# Side-chain edits in a nanobody against a Por secretion sorting-domain protein

A binder at this site must cover exposed aromatic and aliphatic side chains while accommodating the charged groups, polar groups and bare backbone that lie among them. The site is formed by strands and adjoining loops of the Por secretion system C-terminal sorting domain-containing protein from Chishuiella changwenlii. None of the binders described here has been made or assayed; structures and outcomes alike are computed.

Target sequence: MKHVILFLSFFILTLGTASAQSRFDQDKAPISLYPNPASVSFTVKFESPSKINTVAVYSIIGNEVMSKKYEGNSKLNFNIQSLKKGKYIVRVFNNDGSTETLSLIKN

Starting nanobody (VHH, 117 residues): EVQLVESGGGLVQPGGSLRLSCAASGGISSNDDIGWFRQAPGKEREFVAAIYLFVKHTAYADSVKGRFTISADNSKNTAYLQMNSLKPEDTAVYYCAKSLGRGRYDWGQGTLVTVSS

The predicted pose of the binder on its target:
């Protein structure tokens, strides 16, 4: 079986472990969400935009409230004026089936 | 520890259909992300389909959209991949995987699908 995750288990801070730590472990989370908290809108910024398929916003119980397909931009902006105040889940769906999850607080 | 066992592979003619099953001995939670991947001889493993149960979302590789359907039955601890309109290029070992997050997976052993005349 191909080891699609073998490089993710090691990090440089494992203190003296002689491992084949890959650059992927160190570069692995270049997704940011700002402002947070947000009132009118927020932006999701990507370091590796070619891997991304869709970004969607969900209520805390998993209901989708909005989504945008990725179109090659390094950033996506969401207008959230109509959302009720509270916590939301922002999920990034990648082309390889993997996901990233961030929290959003709407004022 | 979750154990995943794929079944349903076999030999099928082009245009035919197969349904793959993935039995999860540890069960399937309403929060699970479950995927199907495949590896043809001499190629890298590639993504096929995923179901994201908490957010009620499915995703497919472009090469299989409209032909393949992923589903899950939590009461049977089983995920399925319905494969219709099969082509010779769908020939591969198909793997079920349960996400551990951040692109990491627990993998099954695989089931061979051969599409040939």
């Amino acid at each position: 079986m191909k080891h699609v995750i073998l490089f993710l288990s090691f990090f440089i801070l494992t203190l003296g472990t002689a491992s084949a730590q890959s650059r992927f472990d160190q570069d692995k989370a270049p997704i940011s969400l700002y402002p947070n908290p947000a009132s009118v809108s927020f932006t999701v910024k990507f370091e590796s935009p070619s891997k991304i398929n869709t970004v969607a916003v969900y209520s805390i119980i998993g209901n989708e409230v909005m989504s945008k397909k990725y179109e090659g931009n390094s950033k996506l902006n969401f207008n959230i004026q109509s959302l009720k105040k509270g916590k939301y889940i922002v999920r990034v769906f990648n082309n390889d089936g993997s996901t990233e999850t961030l929290s959003l607080i709407k004022n | 520890e979750v154990q995943l066992v794929e079944s349903g592979g076999g030999l099928v003619q082009p245009g035919g259909s197969l349904r793959l099953s993935c039995a999860a001995s540890g069960g399937i939670s309403s929060n699970d992300d479950i995927g199907w991947f495949r590896q043809a001889p001499g190629k890298e493993r590639e993504f096929v389909a995923a179901i994201y149960l908490f957010v009620k979302h499915t995703a497919y590789a472009d090469s299989v959209k409209g032909r393949f359907t992923i589903s899950a039955d939590n009461s049977k601890n089983t995920a399925y991949l319905q494969m219709n309109s099969l082509k010779p290029e769908d020939t591969a070992v198909y793997y079920c995987a349960k996400s551990l997050g951040r692109g990491r997976y627990d993998w099954g052993q695989g089931t061979l699908v051969t599409v040939s005349s």

Numbering is sequential along each chain and follows no antibody scheme. Each mutant is made by editing the best nanobody so far, called the running best, and is compared with it.

In the starting model, binder Asp33 in CDR1 pairs with target Arg91, while CDR2 lies against target Tyr58, Ile61, Gly62, Phe93, Gly97 and Thr99. In the binder's framework, Phe47 rests on target Asp96 and Gly97, and Arg45 and Trp107 meet target Met1.

## p.Asp33Glu

Binder Asp33 forms a salt bridge with target Arg91, and this edit lengthens it by a methylene group. The mutant's predicted binding is far weaker than that of the running best. It cannot be placed reliably on the target. Since the charge is preserved, the salt bridge probably depends on the shorter reach of aspartate.

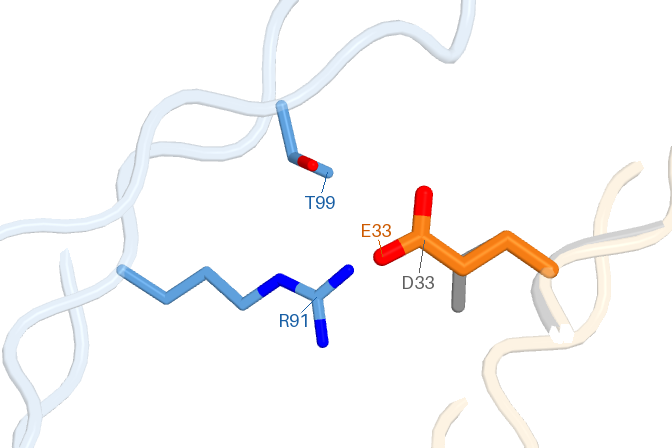
Edit p.Asp33Glu overlaid on the earlier pose near target Arg91 and Thr99, with the old side chain gray, the new one orange and target residues blue. Dashes in these pictures mark polar contacts in a single prediction; a bond that most other predictions lack is treated as absent in the text.

## p.Tyr105Leu

Leucine replaces binder Tyr105, a CDR3 residue that grazes target Asp96, Gly97 and Ser98. Computed affinity for the target worsens. Leu105 holds no persistent contact, and the binder shifts. Although the tyrosine's contacts are light, its ring may help position CDR3.

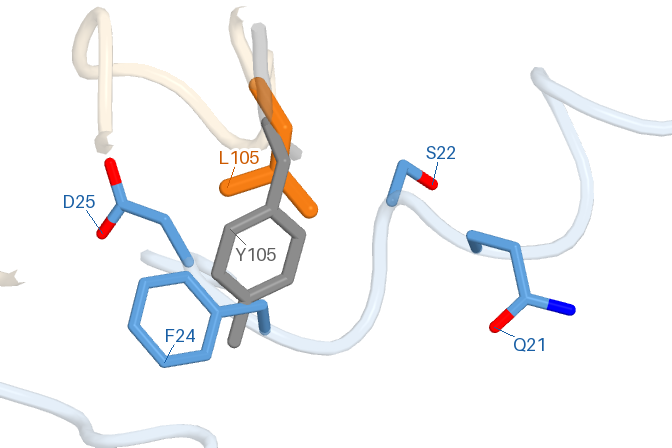
Edit p.Tyr105Leu, with the old binder overlaid on the new pose, near target Gln21, Ser22, Phe24 and Asp25.

## p.Tyr52Val and p.Phe54Tyr

Both edits fall in CDR2. Binder Tyr52 lies against target Phe93 and Thr99 and hydrogen-bonds to the backbone of target Gly97, while binder Phe54 covers target Ile61 and Gly62. As far as predicted binding goes, the pair is strongly detrimental. No dependable binding mode emerges. Either the lost ring and hydroxyl at 52 or the added hydroxyl beside a nonpolar loop at 54 could be responsible.

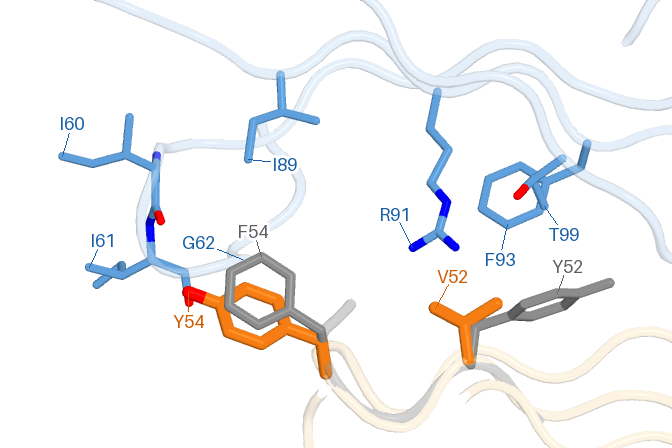
Edits p.Tyr52Val and p.Phe54Tyr overlaid on the earlier pose near target Ile61, Gly62, Phe93 and Thr99.

## p.His57Phe and p.Gly103Ser

Binder His57 in CDR2 rests on target Phe93, whereas binder Gly103 in CDR3 has no lasting contact. With phenylalanine and serine in their places, modelled binding strength is much lower than for the running best. The mutant's placement is uncertain. Position 57 may need a polar group, but the effects of these edits cannot be separated.

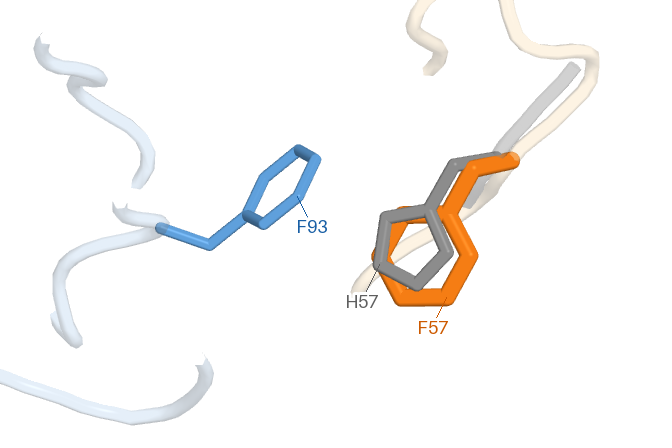
Edit p.His57Phe overlaid on the earlier pose beside target Phe93.

## p.Gly103Asn

Here binder Gly103, which does not engage the target steadily, changes alone to asparagine. The edit seems binding-neutral in the prediction and is not retained. Asn103 finds no regular partner either. This tolerance suggests that position 57 is the likelier problem in the preceding mutant, although serine and asparagine need not behave alike.

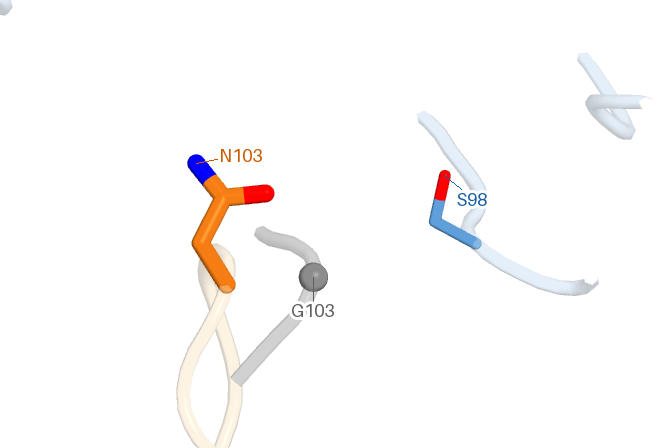
Edit p.Gly103Asn near target Ser98.

## p.Phe54Ser

Serine removes the ring that binder Phe54 lays over target Ile61 and Gly62. Judged against the running best, the edit confers greatly diminished predicted binding. The model gives no trustworthy arrangement of the complex. A small polar side chain presumably cannot cover this hydrophobic patch.

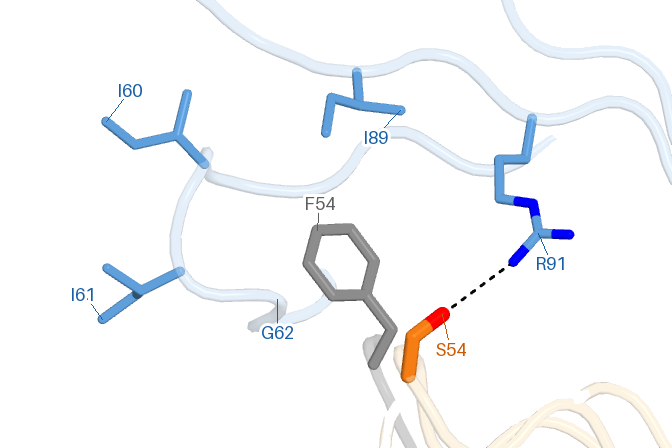
Edit p.Phe54Ser with target Ile60, Ile61, Gly62, Ile89 and Arg91.

## p.His57Arg

Binder His57, in contact with target Phe93, becomes arginine. This mutant's predicted binding is stronger than that of the running best. The binder shifts, and Arg57 keeps the contact with target Phe93 while both touching and hydrogen-bonding to target Thr54. Its long chain probably preserves the packing while carrying a polar tip farther than histidine can. The edit is carried forward.

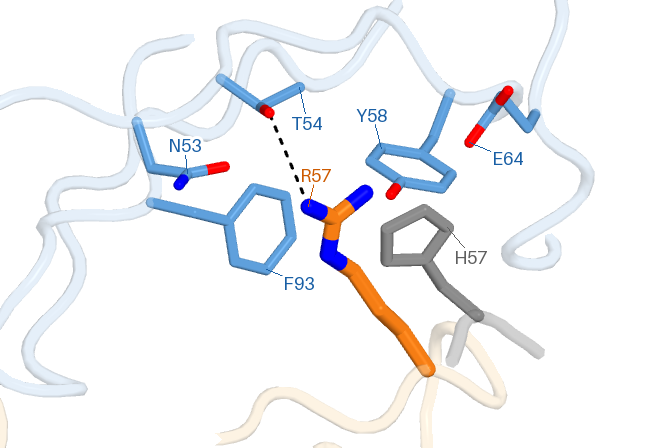
Edit p.His57Arg with target Asn53, Thr54, Tyr58, Glu64 and Phe93.

## p.Asp33Tyr

Tyrosine replaces binder Asp33, the salt-bridge partner of target Arg91. Expected affinity worsens sharply. No reliable pose is found. The bulky, neutral ring cannot supply the charge pairing, and together with the glutamate result this suggests that the position needs a short acid.

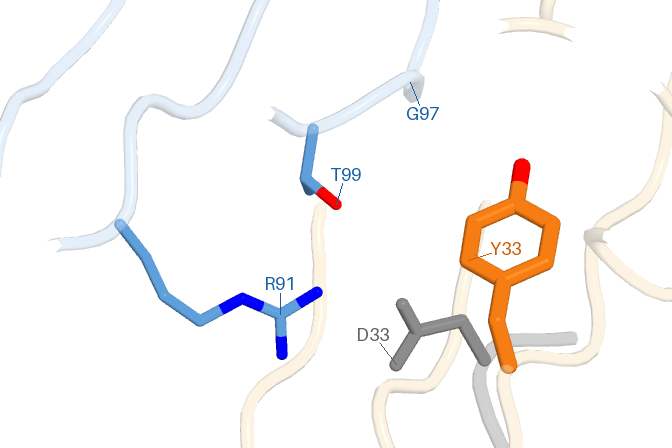
Edit p.Asp33Tyr overlaid on the earlier pose near target Arg91, Gly97 and Thr99.

## p.Tyr52Phe and p.Tyr105Lys

Binder Tyr52, which touches target Phe93 and Thr99 and bonds to the Gly97 backbone, loses its hydroxyl. Binder Tyr105, now brushing target Gly97 and Ser98, becomes lysine. For predicted binding, the combination is highly detrimental. The docking geometry is unresolved. Loss of the backbone hydrogen bond is a plausible cause, but the change at 105 may also contribute.

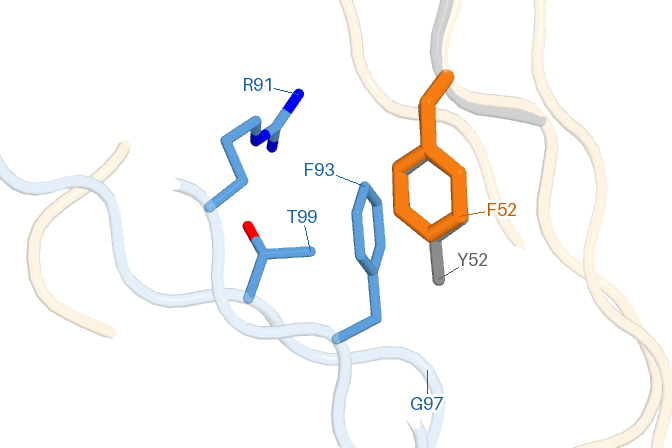
Edit p.Tyr52Phe overlaid on the earlier pose near target Arg91, Phe93, Gly97 and Thr99.

## p.Lys56Arg

Binder Lys56 in CDR2, which has no stable partner on the target, becomes arginine. Computed binding strength is higher than for the running best. Arg56 forms a hydrogen bond with target Asn63. Because the charge is unchanged, the gain probably reflects the reach and hydrogen-bonding geometry of the guanidinium group. The edit joins p.His57Arg in the running best.

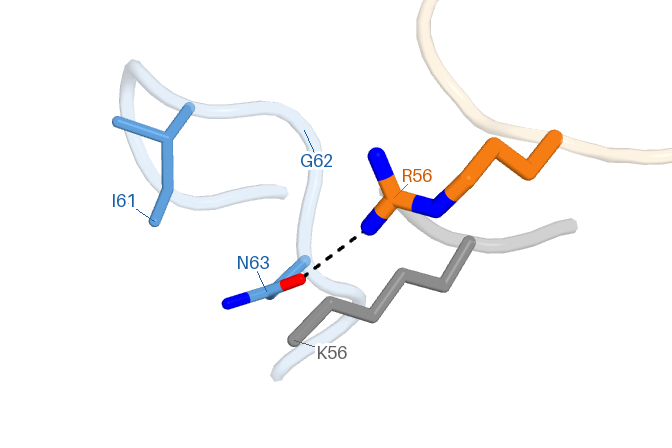
Edit p.Lys56Arg with target Ile61, Gly62 and Asn63.

## p.Phe54Val and p.Tyr105Phe

Valine replaces binder Phe54, which now contacts target Ile89 as well as Ile61 and Gly62. Phenylalanine replaces binder Tyr105 at the fringe of target Gly97 and Ser98. The pair seems to hurt predicted binding severely. The binder has no well-defined position. Valine may be too short to span the patch, which would agree with the serine result at 54, although neither edit is examined alone.

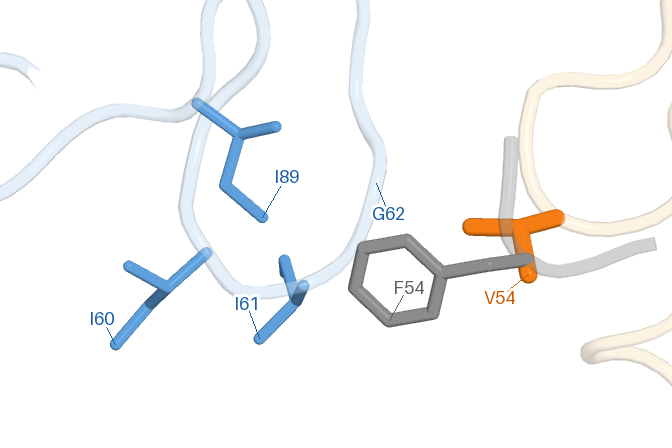
Edit p.Phe54Val with target Ile60, Ile61, Gly62 and Ile89.

## p.Asn31Thr

Binder Asn31 in CDR1 makes no sustained target contact and is changed to threonine. Judged against the running best, the edit confers essentially no change in modelled binding. Thr31 is likewise unengaged, which probably explains the tolerance. The running best keeps asparagine.

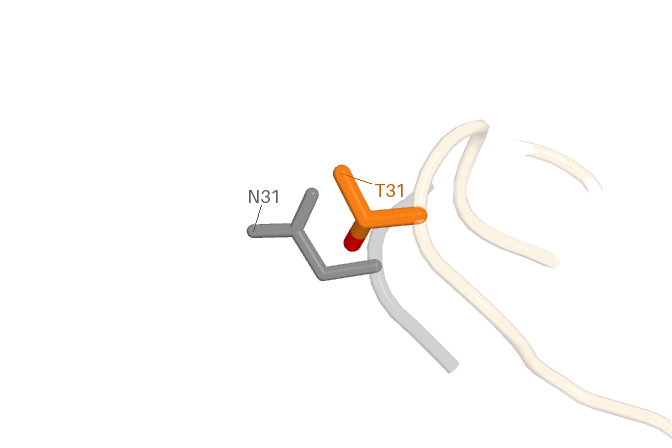
Edit p.Asn31Thr, with no target residue close enough to be drawn.

## p.Tyr52Ile and p.Arg56Ser

Isoleucine replaces binder Tyr52 at target Phe93, Gly97 and Thr99, and serine replaces binder Arg56 at target Asn63. The mutant's predicted binding is far weaker than that of the running best. No credible pose results. Isoleucine lacks the ring and hydroxyl, and serine lacks arginine's reach, so both sets of interactions may be lost.

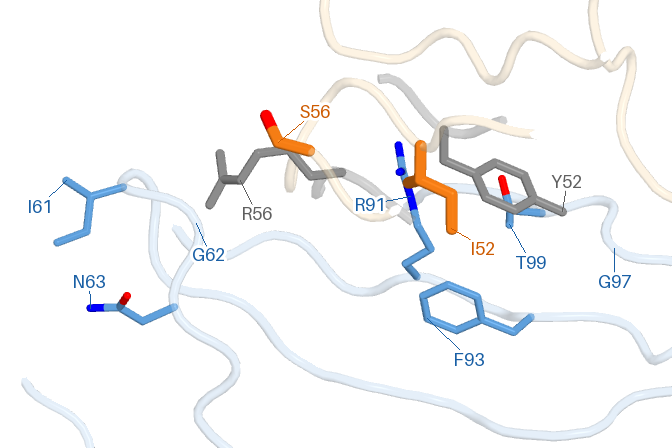
Edits p.Tyr52Ile and p.Arg56Ser with target Asn63, Phe93, Gly97 and Thr99.

## p.Tyr52Ser and p.Tyr105Leu

This mutant replaces binder Tyr52, seated against target Phe93, Gly97 and Thr99, and binder Tyr105, which skims target Gly97 and Ser98. Predicted affinity drops steeply. The binder's orientation cannot be established. Leucine at 105 is already unfavorable alone in the starting design, and removing the ring at 52 probably adds to the cost.

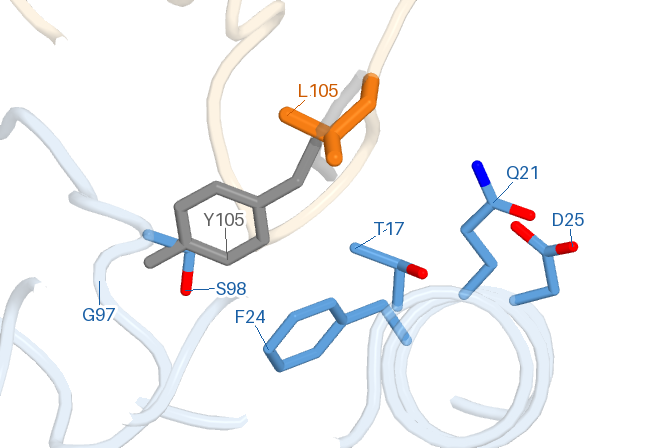
Edit p.Tyr105Leu with target Thr17, Gln21, Phe24, Asp25, Gly97 and Ser98.

## p.Asn31Thr and p.Ser99Met

Threonine at binder position 31 is now paired with methionine in place of binder Ser99 in CDR3. Neither old residue contacts the target consistently. As far as predicted binding goes, the pair is beneficial. The pose shifts and Met99 lightly touches target Gly97, while Thr31 still has no partner.

Since p.Asn31Thr alone is neutral, methionine is the likelier contributor, though a joint effect is possible. So light a contact does not readily explain the gain. Both edits are carried forward.

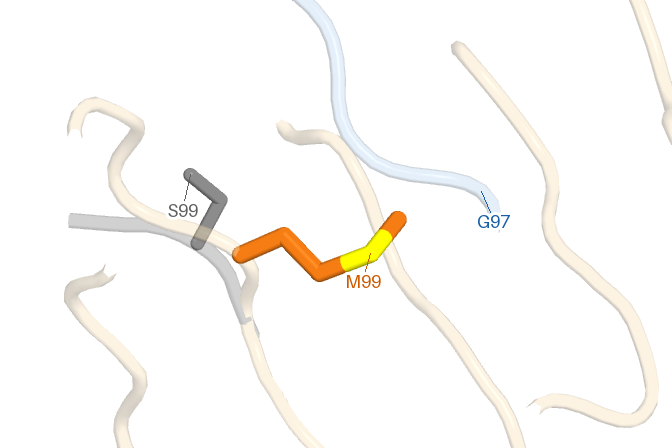
Edit p.Ser99Met, with the old binder overlaid on the new pose, beside target Gly97.

## p.Leu100Tyr

Binder Leu100, a CDR3 residue without a lasting target contact, becomes tyrosine. Modelled binding strength seems level with the running best. The binder moves, but Tyr100 gains no stable contact, so the ring apparently adds little to the interface. The edit is not kept.

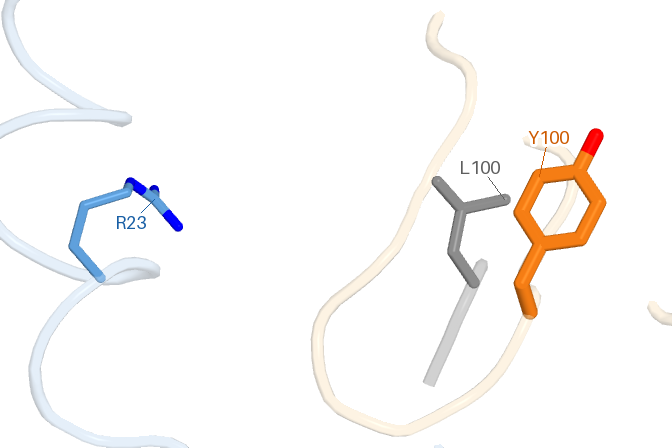
Edit p.Leu100Tyr near target Arg23.

## p.Arg56Lys and p.Arg57His

These edits restore the starting CDR2. In the running best, binder Arg56 bonds to target Asn63, and binder Arg57 lies against target Thr54 and Phe93. The reversal seems to hurt predicted binding. In a shifted pose, Lys56 only brushes target Ile61, Gly62 and Asn63, and His57 retains target Phe93 alone. This supports the inference that the arginines help by reaching target Asn63 and Thr54.

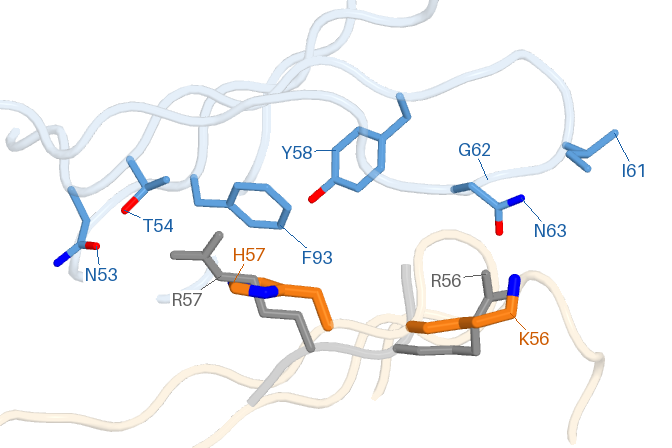
Edits p.Arg56Lys and p.Arg57His with target Thr54, Ile61, Gly62, Asn63 and Phe93.

## p.Arg57Tyr

Tyrosine replaces binder Arg57, which spans target Thr54 and Phe93. Relative to the running best, the edit confers diminished computed binding. Tyr57 meets target Phe93 but not Thr54, the pose shifts, and binder Phe54 loses its contact with target Ile89. A rigid ring seems less able than arginine to bridge this surface, and its effect may extend to neighboring packing.

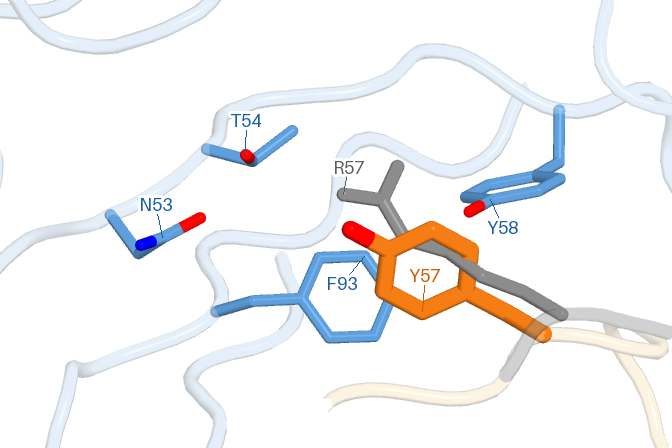
Edit p.Arg57Tyr with target Asn53, Thr54, Tyr58 and Phe93.

## p.Tyr52Ser and p.Arg57Ser

Serines replace binder Tyr52, which engages target Phe93, Gly97 and Thr99, and binder Arg57, which engages target Thr54 and Phe93. The mutant's predicted binding is far weaker than that of the running best. The complex cannot be modelled with confidence. Shortening both side chains probably uncovers target Phe93, although the share of each edit is unknown.

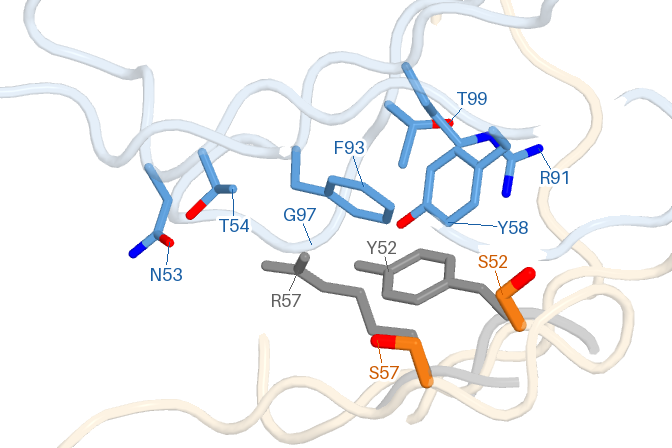
Edits p.Tyr52Ser and p.Arg57Ser overlaid on the earlier pose near target Thr54, Phe93, Gly97 and Thr99.

## The design with p.Asn31Thr, p.Lys56Arg, p.His57Arg and p.Ser99Met

The best design overall carries these four edits. Its predicted binding is far better than that of the starting nanobody, and its interface is modelled with confidence.

Final sequence: EVQLVESGGGLVQPGGSLRLSCAASGGISSTDDIGWFRQAPGKEREFVAAIYLFVRRTAYADSVKGRFTISADNSKNTAYLQMNSLKPEDTAVYYCAKMLGRGRYDWGQGTLVTVSS

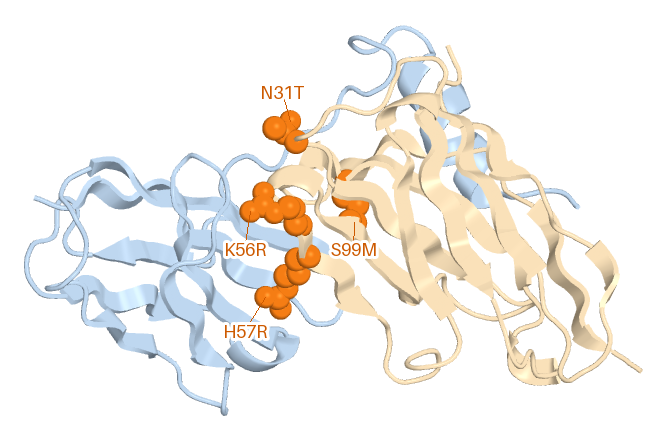
The whole final complex, with the target pale blue, the binder pale orange and the side chains that differ from the start as orange spheres.

The predictions favor an interface carried by CDR2 and a short acid in CDR1. Binder Asp33 pairs with target Arg91, and neither a longer acid nor a neutral aromatic substitutes for it. Binder position 54 appears to need a large nonpolar ring over target Ile61, Gly62 and Ile89. Tyrosine suits binder position 52, combining contact with target Phe93 and Thr99 with a hydrogen bond to the Gly97 backbone. Every mutant lacking it fares much worse, though each also carries another edit. Binder Phe47 and Val55 add packing, but their preferences are unexplored.

Around this core, the predictions favor long, polar side chains: arginine at binder position 56 to reach target Asn63, and arginine at 57 to span target Thr54 and Phe93. In the binder's CDR3, they favor keeping Tyr105 and probably Met99, despite their light contacts, while binder positions 31, 100 and 103 are indifferent to the single edits examined. On these predictions, a binder for this target should avoid lengthening or neutralizing Asp33, shrinking the aromatics at 52 and 54, or trading the reach of Arg57 for a ring.